The target is a plasmid stabilization system protein from Halobacteria.

Target sequence: MPSSDDWTWAFTSQAADQFENLDAHVQDRIVSKLDEVVGSEWRDPDDFLEPLTGGPFSKLRVGQYRLACVLDRESSVLEVHRIEHRSGAYTADD

Starting nanobody, numbered sequentially along its chain: EVQLVESGGGLVQPGGSLTLSCAASGFISERYAMAWYRQAPGKKRELVAGILGRRYTNYMDSVKGRFTISRDNAKNSVYLQMNSLRAEDTAVYYCATNTGGVVGPSRNALDLWGQGTLVTVSS

Backbone model:
């Protein structure tokens, strides 16, 4: 049985603030992607993620946005820590 | 200590309407999610509708267009307007929110739950 853990997603407070400031259609795309990642029958959530250099985070791409994520395998939660537009994502000075 | 209390459940005919209310006994940050889940006998608890922050709402597919979630942050309350009710909507409905840690309408993020209110849709 592919990923049978009941994965869910959640935001940190910082990511929730960033999410609140996005246009509704972007919010819909992000939630749809998060639901796909945690609900995939055939793939582990880690298969959608790319590790980021220099830290514990992985990135998840959603259109022009990148989500910095951590997988908590003990609680089966995909934690979203930051949501950033691609033009400013991955730079320390943004 | 904050508690959530649901009300508004009852017996209703198919096609009818009900409004569920959920009142918190204390402050709930407007940045936290508030959500309605339901559980029918023999089934897992499932998300019905959620509101994340001030304006983002999401609904399970089977209730889109029939149910509407709303919140009144001044009253620390969330509501679920249920229209065009069907037998399949029969369940105990639970209100839930975040209290810390992480934020979101998923069950792993929702750490404060009400006792539930029964909705029965029957002829």
């Amino acid at each position: 049985m592919p990923s049978s853990d009941d994965w869910t997603w959640a935001f940190t407070s910082q990511a929730a603030d960033q999410f609140e400031n996005l246009d509704a259609h972007v919010q819909d795309r992000i939630v749809s992607k998060l639901d796909e990642v945690v609900g995939s029958e055939w793939r582990d959530p880690d298969d959608f993620l790319e590790p980021l250099t220099g830290g514990p985070f992985s990135k998840l791409r959603v259109g022009q946005y990148r989500l910095a994520c951590v997988l908590d395998r003990e609680s089966s939660v995909l934690e979203v820590h930051r949501i950033e537009h691609r033009s400013g994502a991955y730079t320390a000075d943004d | 200590e904050v508690q959530l209390v649901e009300s508004g459940g009852g017996l209703v005919q198919p096609g009818g309407s009900l409004t569920l209310s959920c009142a918190a006994s204390g402050f709930i940050s407007e940045r936290y999610a508030m959500a309605w889940y339901r559980q029918a006998p023999g089934k897992k608890r499932e998300l019905v509708a959620g509101i994340l922050g001030r304006r983002y709402t999401n609904y399970m597919d089977s209730v889109k267009g029939r149910f509407t979630i709303s919140r009144d942050n001044a009253k620390n309350s969330v509501y679920l307007q249920m229209n065009s009710l069907r037998a399949e909507d029969t369940a105990v409905y639970y209100c839930a929110t975040n209290t810390g840690g992480v934020v979101g309408p998923s069950r792993n993020a929702l750490d404060l739950w009400g006792q539930g209110t029964l909705v029965t849709v029957s002829s």

All structures and effects on binding described here are computed predictions, and none has been measured.

## Candidate 1: V103I

In the starting design, our first reference, V103 of the binder's CDR3 loop forms a backbone-to-backbone hydrogen bond with target F11 and rests against target A16. V103I, applied to this binder, yields a tighter predicted binder and becomes the reference.

Isoleucine keeps both interactions and also reaches target S13. Like valine it branches at the β-carbon, which suits an extended backbone, so its extra carbon probably adds packing without disturbing the hydrogen bond.

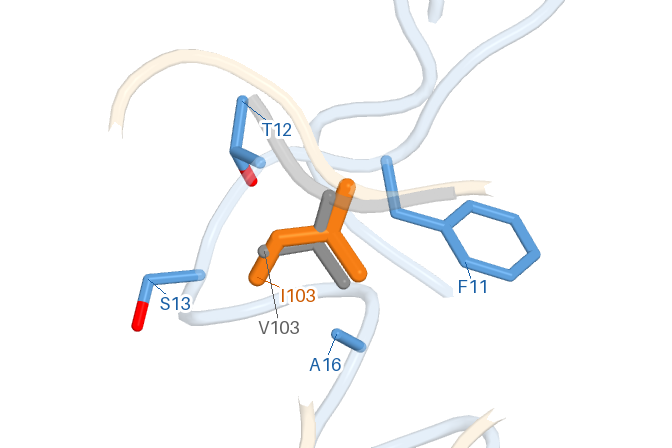
V103I beside target F11, T12, S13 and A16, with the old side chain in gray, the new one in orange and target residues in blue. Dashes in these pictures mark polar contacts in a single prediction; the description keeps to bonds found in a majority of the models.

## Candidate 2: P105I and R107P

Two CDR3 changes replace P105, which lies against target W9, and R107, which only grazes target D5. The binder bearing P105I and R107P is predicted to engage the target less tightly than the reference does, and neither change is kept.

Neither new residue makes a lasting contact, and binder N108 loses its hydrogen bond to target T8. Moving a rigid proline along the loop may distort it, although this pair alone cannot show which change is responsible.

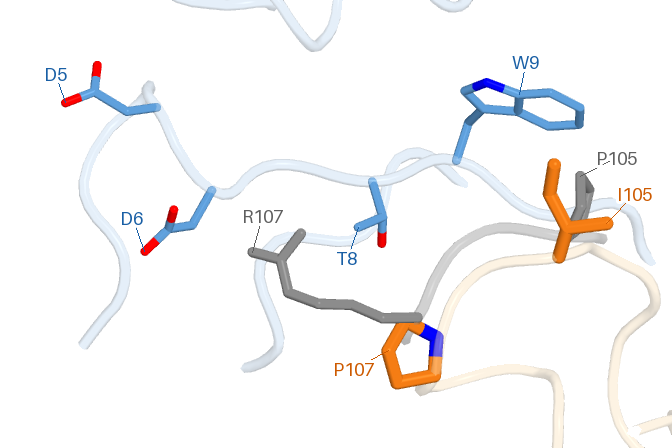
P105I and R107P with target D5, D6, T8 and W9.

## Candidate 3: R54D and V102Y

R54 in CDR2 lies along target E20, forming a salt bridge and a backbone hydrogen bond, while V102 in CDR3 touches target A10 and E79. Together, R54D and V102Y are expected to weaken binding greatly, so the reference stands.

The variant cannot be placed reliably on the target, leaving no new contacts to interpret. Repulsion between the aspartate and target E20 is a plausible cause, but the tyrosine may also contribute.

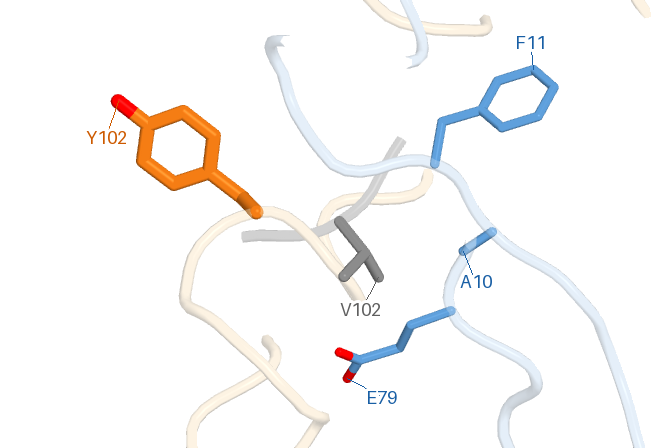
V102Y laid onto the earlier design's pose, near target A10, F11 and E79.

## Candidate 4: V102L

Here binder V102, next to target A10 and E79, changes alone. V102L yields a binder predicted to hold the target more tightly, and it is carried forward.

Leucine touches the same two residues, so no new partner explains the gain. Its longer nonpolar side chain may simply cover this part of the target's strands more fully.

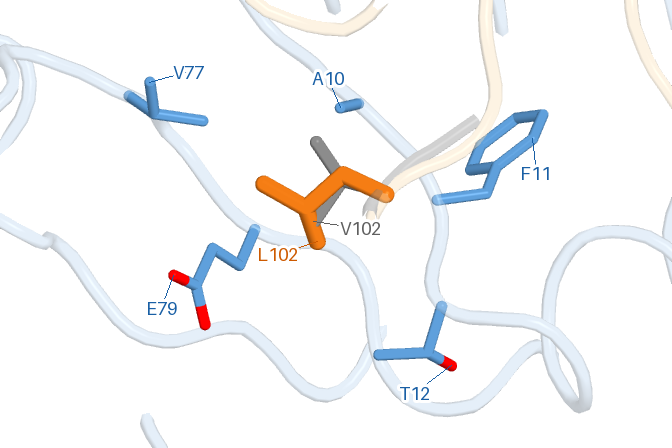
V102L among target A10, F11, T12, V77 and E79.

## Candidate 5: I103L

Binder I103 now fits against target F11, S13 and A16, and I103L moves its branch point one carbon outward. The binder bearing this change engages the target far less tightly in the prediction, and isoleucine stays.

Leucine preserves the backbone hydrogen bond to F11 but loses the side-chain packing, and a new hydrogen bond from binder R31 to target S13 does not compensate. Because the two residues are isomers, shape is a likelier explanation than size.

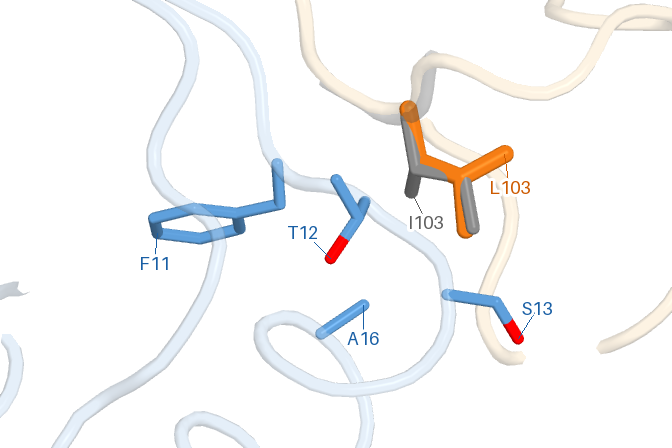
I103L with target F11, T12, S13 and A16.

## Candidate 6: R31Y

R31 in CDR1 leans on target D17 and forms a salt bridge with it. R31Y is expected to weaken binding sharply and is set aside.

Tyrosine hydrogen-bonds to D17 and touches both it and target E20, but carries no charge. These acidic residues on the target's helix appear to favor a positive partner over a neutral ring.

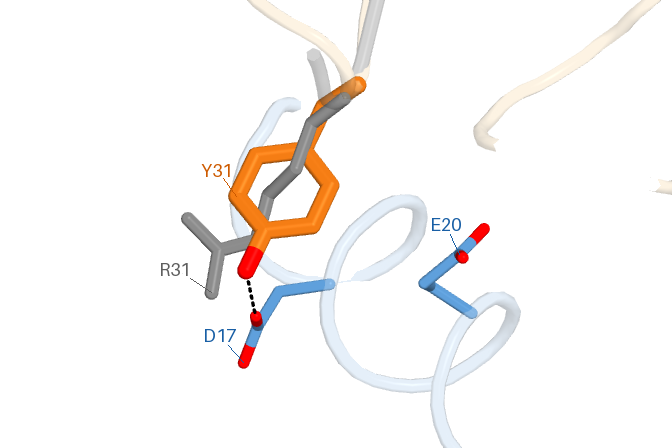
R31Y beside target D17 and E20.

## Candidate 7: N108R and A109V

In CDR3, N108 hydrogen-bonds to target T8 and the backbone of S75 and touches V77, while binder A109 scarcely reaches target A10. N108R and A109V, applied together, yield a tighter predicted binder, which becomes the reference.

R108 bonds instead to the backbone of target D6 and S76, and V109 settles against A10. Elsewhere, binder Y56 gains a hydrogen bond to target D28, and binder S106 switches its hydrogen bond from the target W9 backbone to T8. Binder R31 shifts its packing from target D17 to S13, which binder I103 no longer touches. Arginine's reach and valine's added bulk could each help, but their contributions cannot be separated.

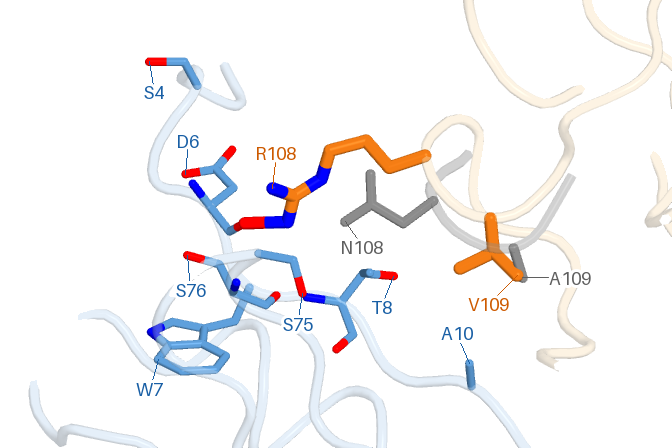
N108R and A109V with nearby target residues, including D6, T8, A10, S75 and S76.

## Candidate 8: I103M

I103M puts a flexible, unbranched side chain where binder I103 meets target F11 and A16. The resulting binder is predicted to engage the target much less tightly than the reference does, and the change is dropped.

Methionine retains the backbone hydrogen bond and touches target S13, while binder L102 reaches target T12. Like leucine at 103, however, it gives up packing against F11 and A16, which supports a preference for β-branching here.

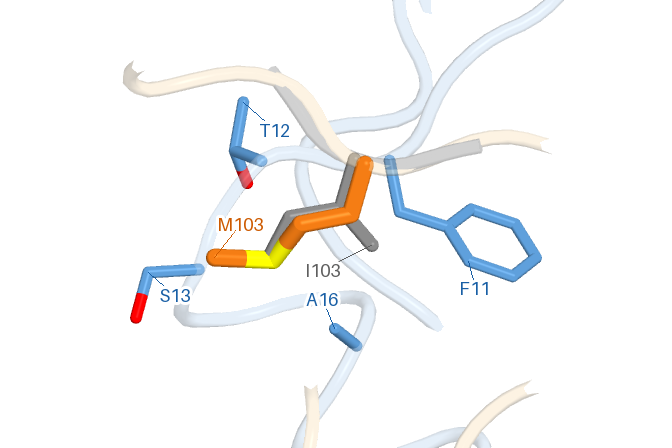
I103M near target F11, T12, S13 and A16.

## Candidate 9: R31F and S106L

Binder R31 touches target S13 and pairs with the charge of D17, while S106 in CDR3 contacts and hydrogen-bonds to target T8. R31F and S106L are expected to weaken binding greatly, so the reference is unchanged.

F31 finds no stable partner, and L106 touches T8 without the hydrogen bond. Contacts appear from binder L102 and R108 to target T12 and P2, respectively. The lost charge at 31 is a likely cause, as with R31Y, though S106L may add to the cost.

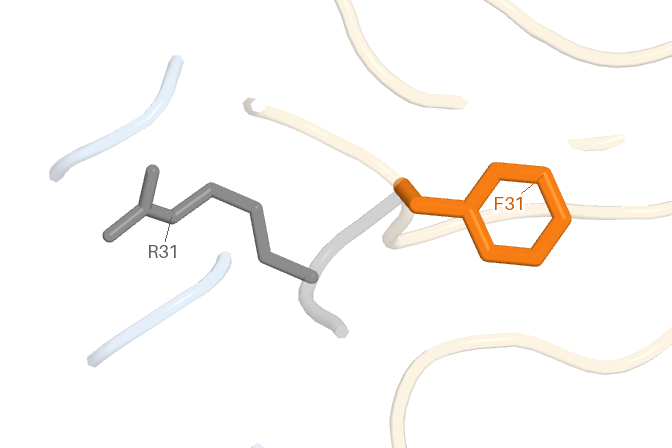
R31F with the old binder laid onto the new pose and no target residue close enough to be drawn.

## Candidate 10: P105I

P105I now appears alone, replacing the binder proline that rests on target W9. It yields a binder predicted to be about equivalent to the reference, which keeps its proline.

Isoleucine makes no persistent contact, while binder L102 picks up target T12. The proline's contact with W9 thus seems dispensable, and the loss in candidate 2 probably arises from R107P or from the combination.

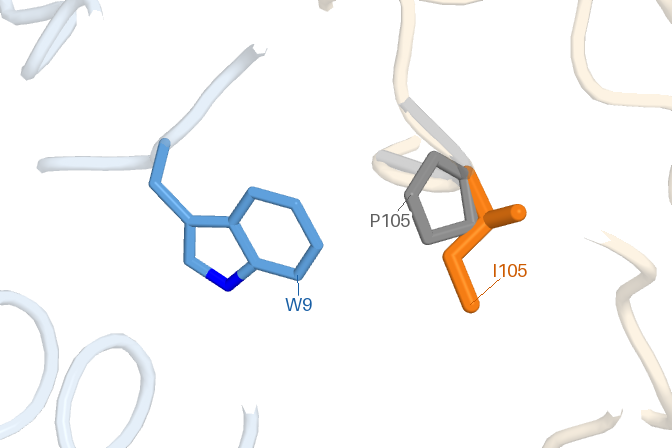
P105I beside target W9.

## Candidate 11: Y56W and L102W

Y56 in CDR2 lies against target F19, Q27, D28 and V31 and hydrogen-bonds to D28, while binder L102 covers target A10 and E79. The binder bearing Y56W and L102W is predicted to engage the target more tightly than the reference does, and both changes are carried forward.

W56 preserves the tyrosine's contacts, including the hydrogen bond. W102 keeps A10 and E79 and extends over target F11 and T12. Packing is lost between binder R31 and target S13, and between binder S106 and target T8. The broad indole rings probably bury more surface, although neither can be credited alone.

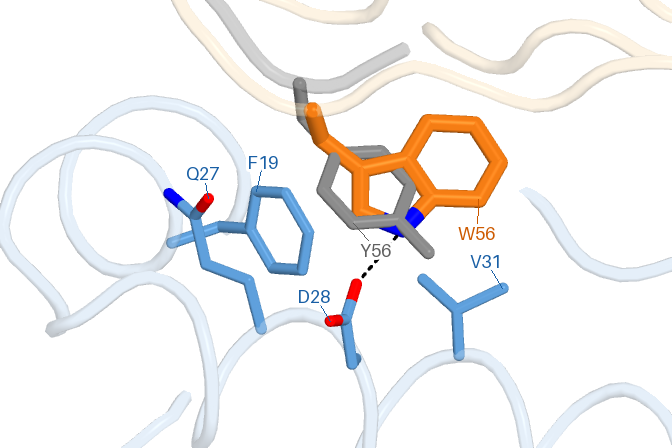
Y56W among target F19, Q27, D28 and V31.

## Candidate 12: R54Q

R54Q removes the charge through which binder R54 forms a salt bridge with target E20. The change is expected to leave binding about as it is, and arginine is retained.

Glutamine keeps the backbone hydrogen bond and the packing against E20, while binder R55 takes up a salt bridge to that residue. The charge at 54 therefore looks replaceable, perhaps because its neighbor can stand in.

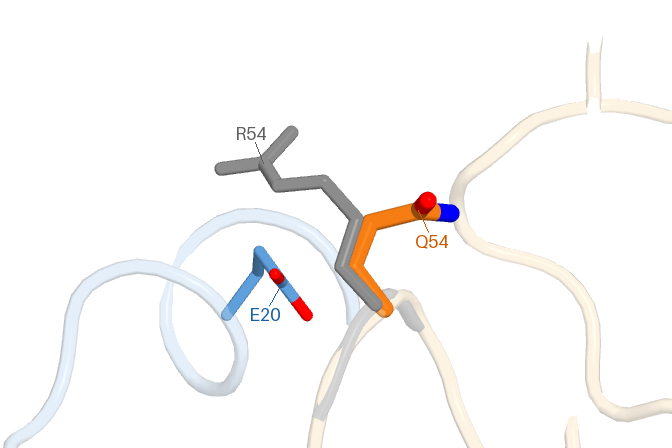
R54Q next to target E20.

## Candidate 13: L52P

L52 in CDR2 nestles against an aromatic cluster formed by target W9, F11 and F19. L52P yields a far looser predicted binder and is discarded.

No dependable bound arrangement emerges, so contacts cannot explain the result. Proline is shorter than leucine and restricts the backbone, so it may both leave the cluster uncovered and misshape CDR2.

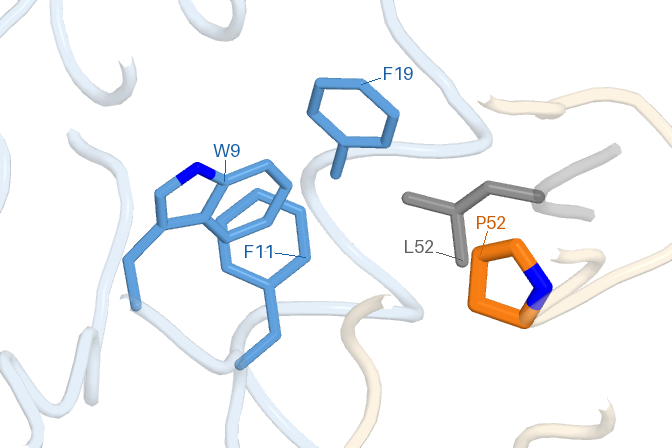
L52P with target W9, F11 and F19.

## Candidate 14: R31K

Binder R31 now touches target A16 and D17 and still forms its salt bridge. The binder bearing R31K is modelled as engaging the target about as tightly as the reference does, so arginine stays.

Lysine retains these interactions and adds packing and a hydrogen bond at target S13, with no clear benefit. Set beside the tyrosine and phenylalanine variants, this suggests that positive charge is the main requirement at 31.

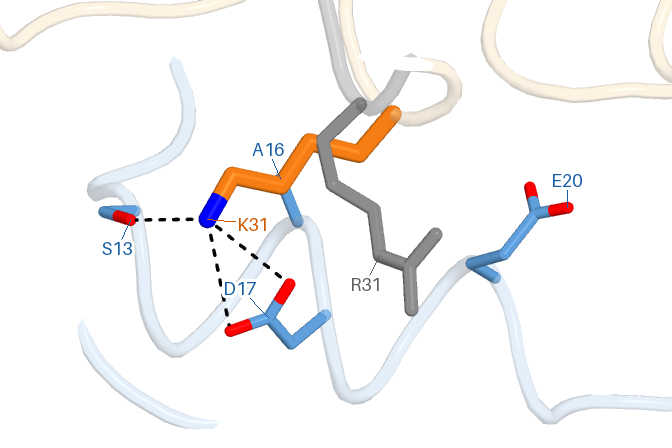
R31K near target S13, A16, D17 and E20.

## Candidate 15: L52F and G53K

Binder L52 sits against target W9, F11 and F19, and its CDR2 neighbor G53 just brushes target E20. L52F and G53K are expected to weaken binding severely, and neither is adopted.

F52 meets the same aromatic residues, and K53 forms a salt bridge with E20, but binder R54 loses all its interactions there. Binder R31 and R55 gain salt bridges to target E20 and D28, respectively, and binder G101 gains a backbone hydrogen bond with target S13. The added bulk, or the loss of glycine's flexibility, may shift the binder into a poorer fit that new salt bridges cannot offset.

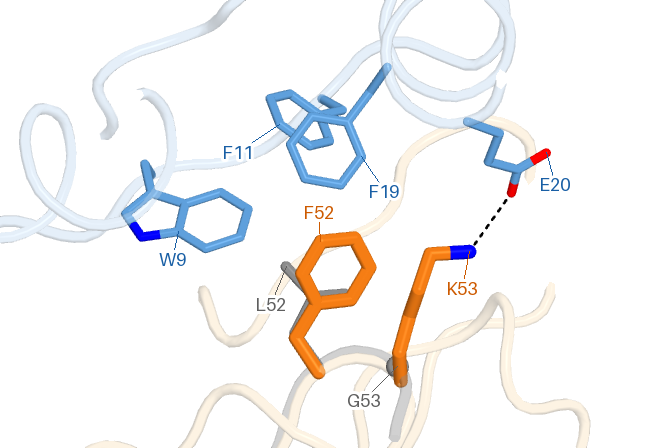
L52F and G53K with the old binder laid onto the new pose, beside target W9, F11, F19 and E20.

## Candidate 16: P105Y

P105Y places an aromatic ring where binder P105 meets target W9. It yields a binder computed to be roughly equivalent to the reference and is not carried forward.

Tyrosine also lies against W9, while binder R55 loses its hydrogen bond to the backbone of target L22. Together with P105I, this suggests that position 105 tolerates quite different side chains.

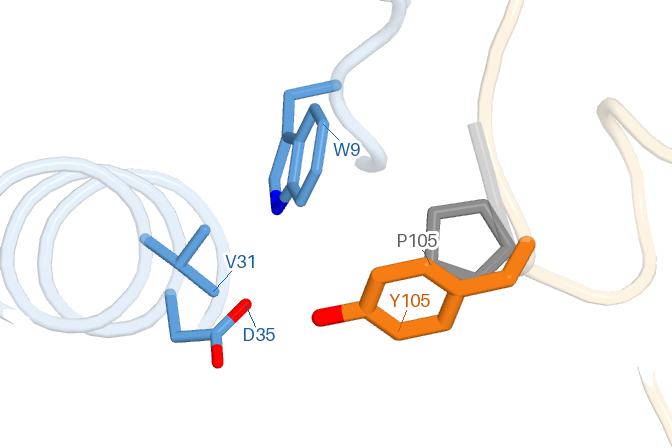
P105Y with target W9, V31 and D35.

## What the target favors

The best design overall is candidate 11, which carries Y56W, V102W, V103I, N108R and A109V and is predicted to bind far better than the start.

Its sequence: EVQLVESGGGLVQPGGSLTLSCAASGFISERYAMAWYRQAPGKKRELVAGILGRRWTNYMDSVKGRFTISRDNAKNSVYLQMNSLRAEDTAVYYCATNTGGWIGPSRRVLDLWGQGTLVTVSS

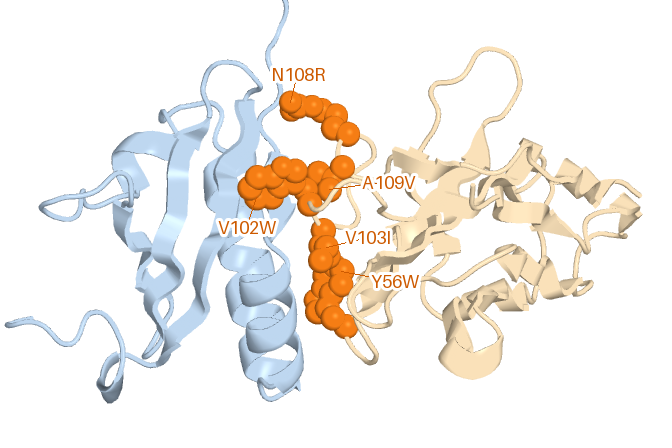
The whole final complex, with the target in pale blue, the binder in pale orange and the side chains that differ from the start as orange spheres.

The predictions favor a CDR3 that pairs its backbone with target F11 and covers the neighboring strand surface. Position 103 prefers a β-branched residue, with isoleucine ahead of valine. At 102, leucine improves on valine over target A10 and E79, and tryptophan does well in combination with W56. R108 and V109 are likewise favored as a pair, supplying hydrogen bonds to the target backbone and nonpolar contact with A10.

In CDR2, the favored arrangement places leucine at 52 against target W9, F11 and F19, and a large aromatic hydrogen-bond donor at 56 beside target D28. CDR1 is best served by arginine or lysine at 31, facing target D17. There is more freedom at binder position 105, and position 54 accepts glutamine.

The predictions argue against leucine or methionine at 103, a neutral aromatic residue at 31 and proline at 52. They also disfavor R54D with V102Y, L52F with G53K, and R107P with P105I, although those warnings rest on paired changes.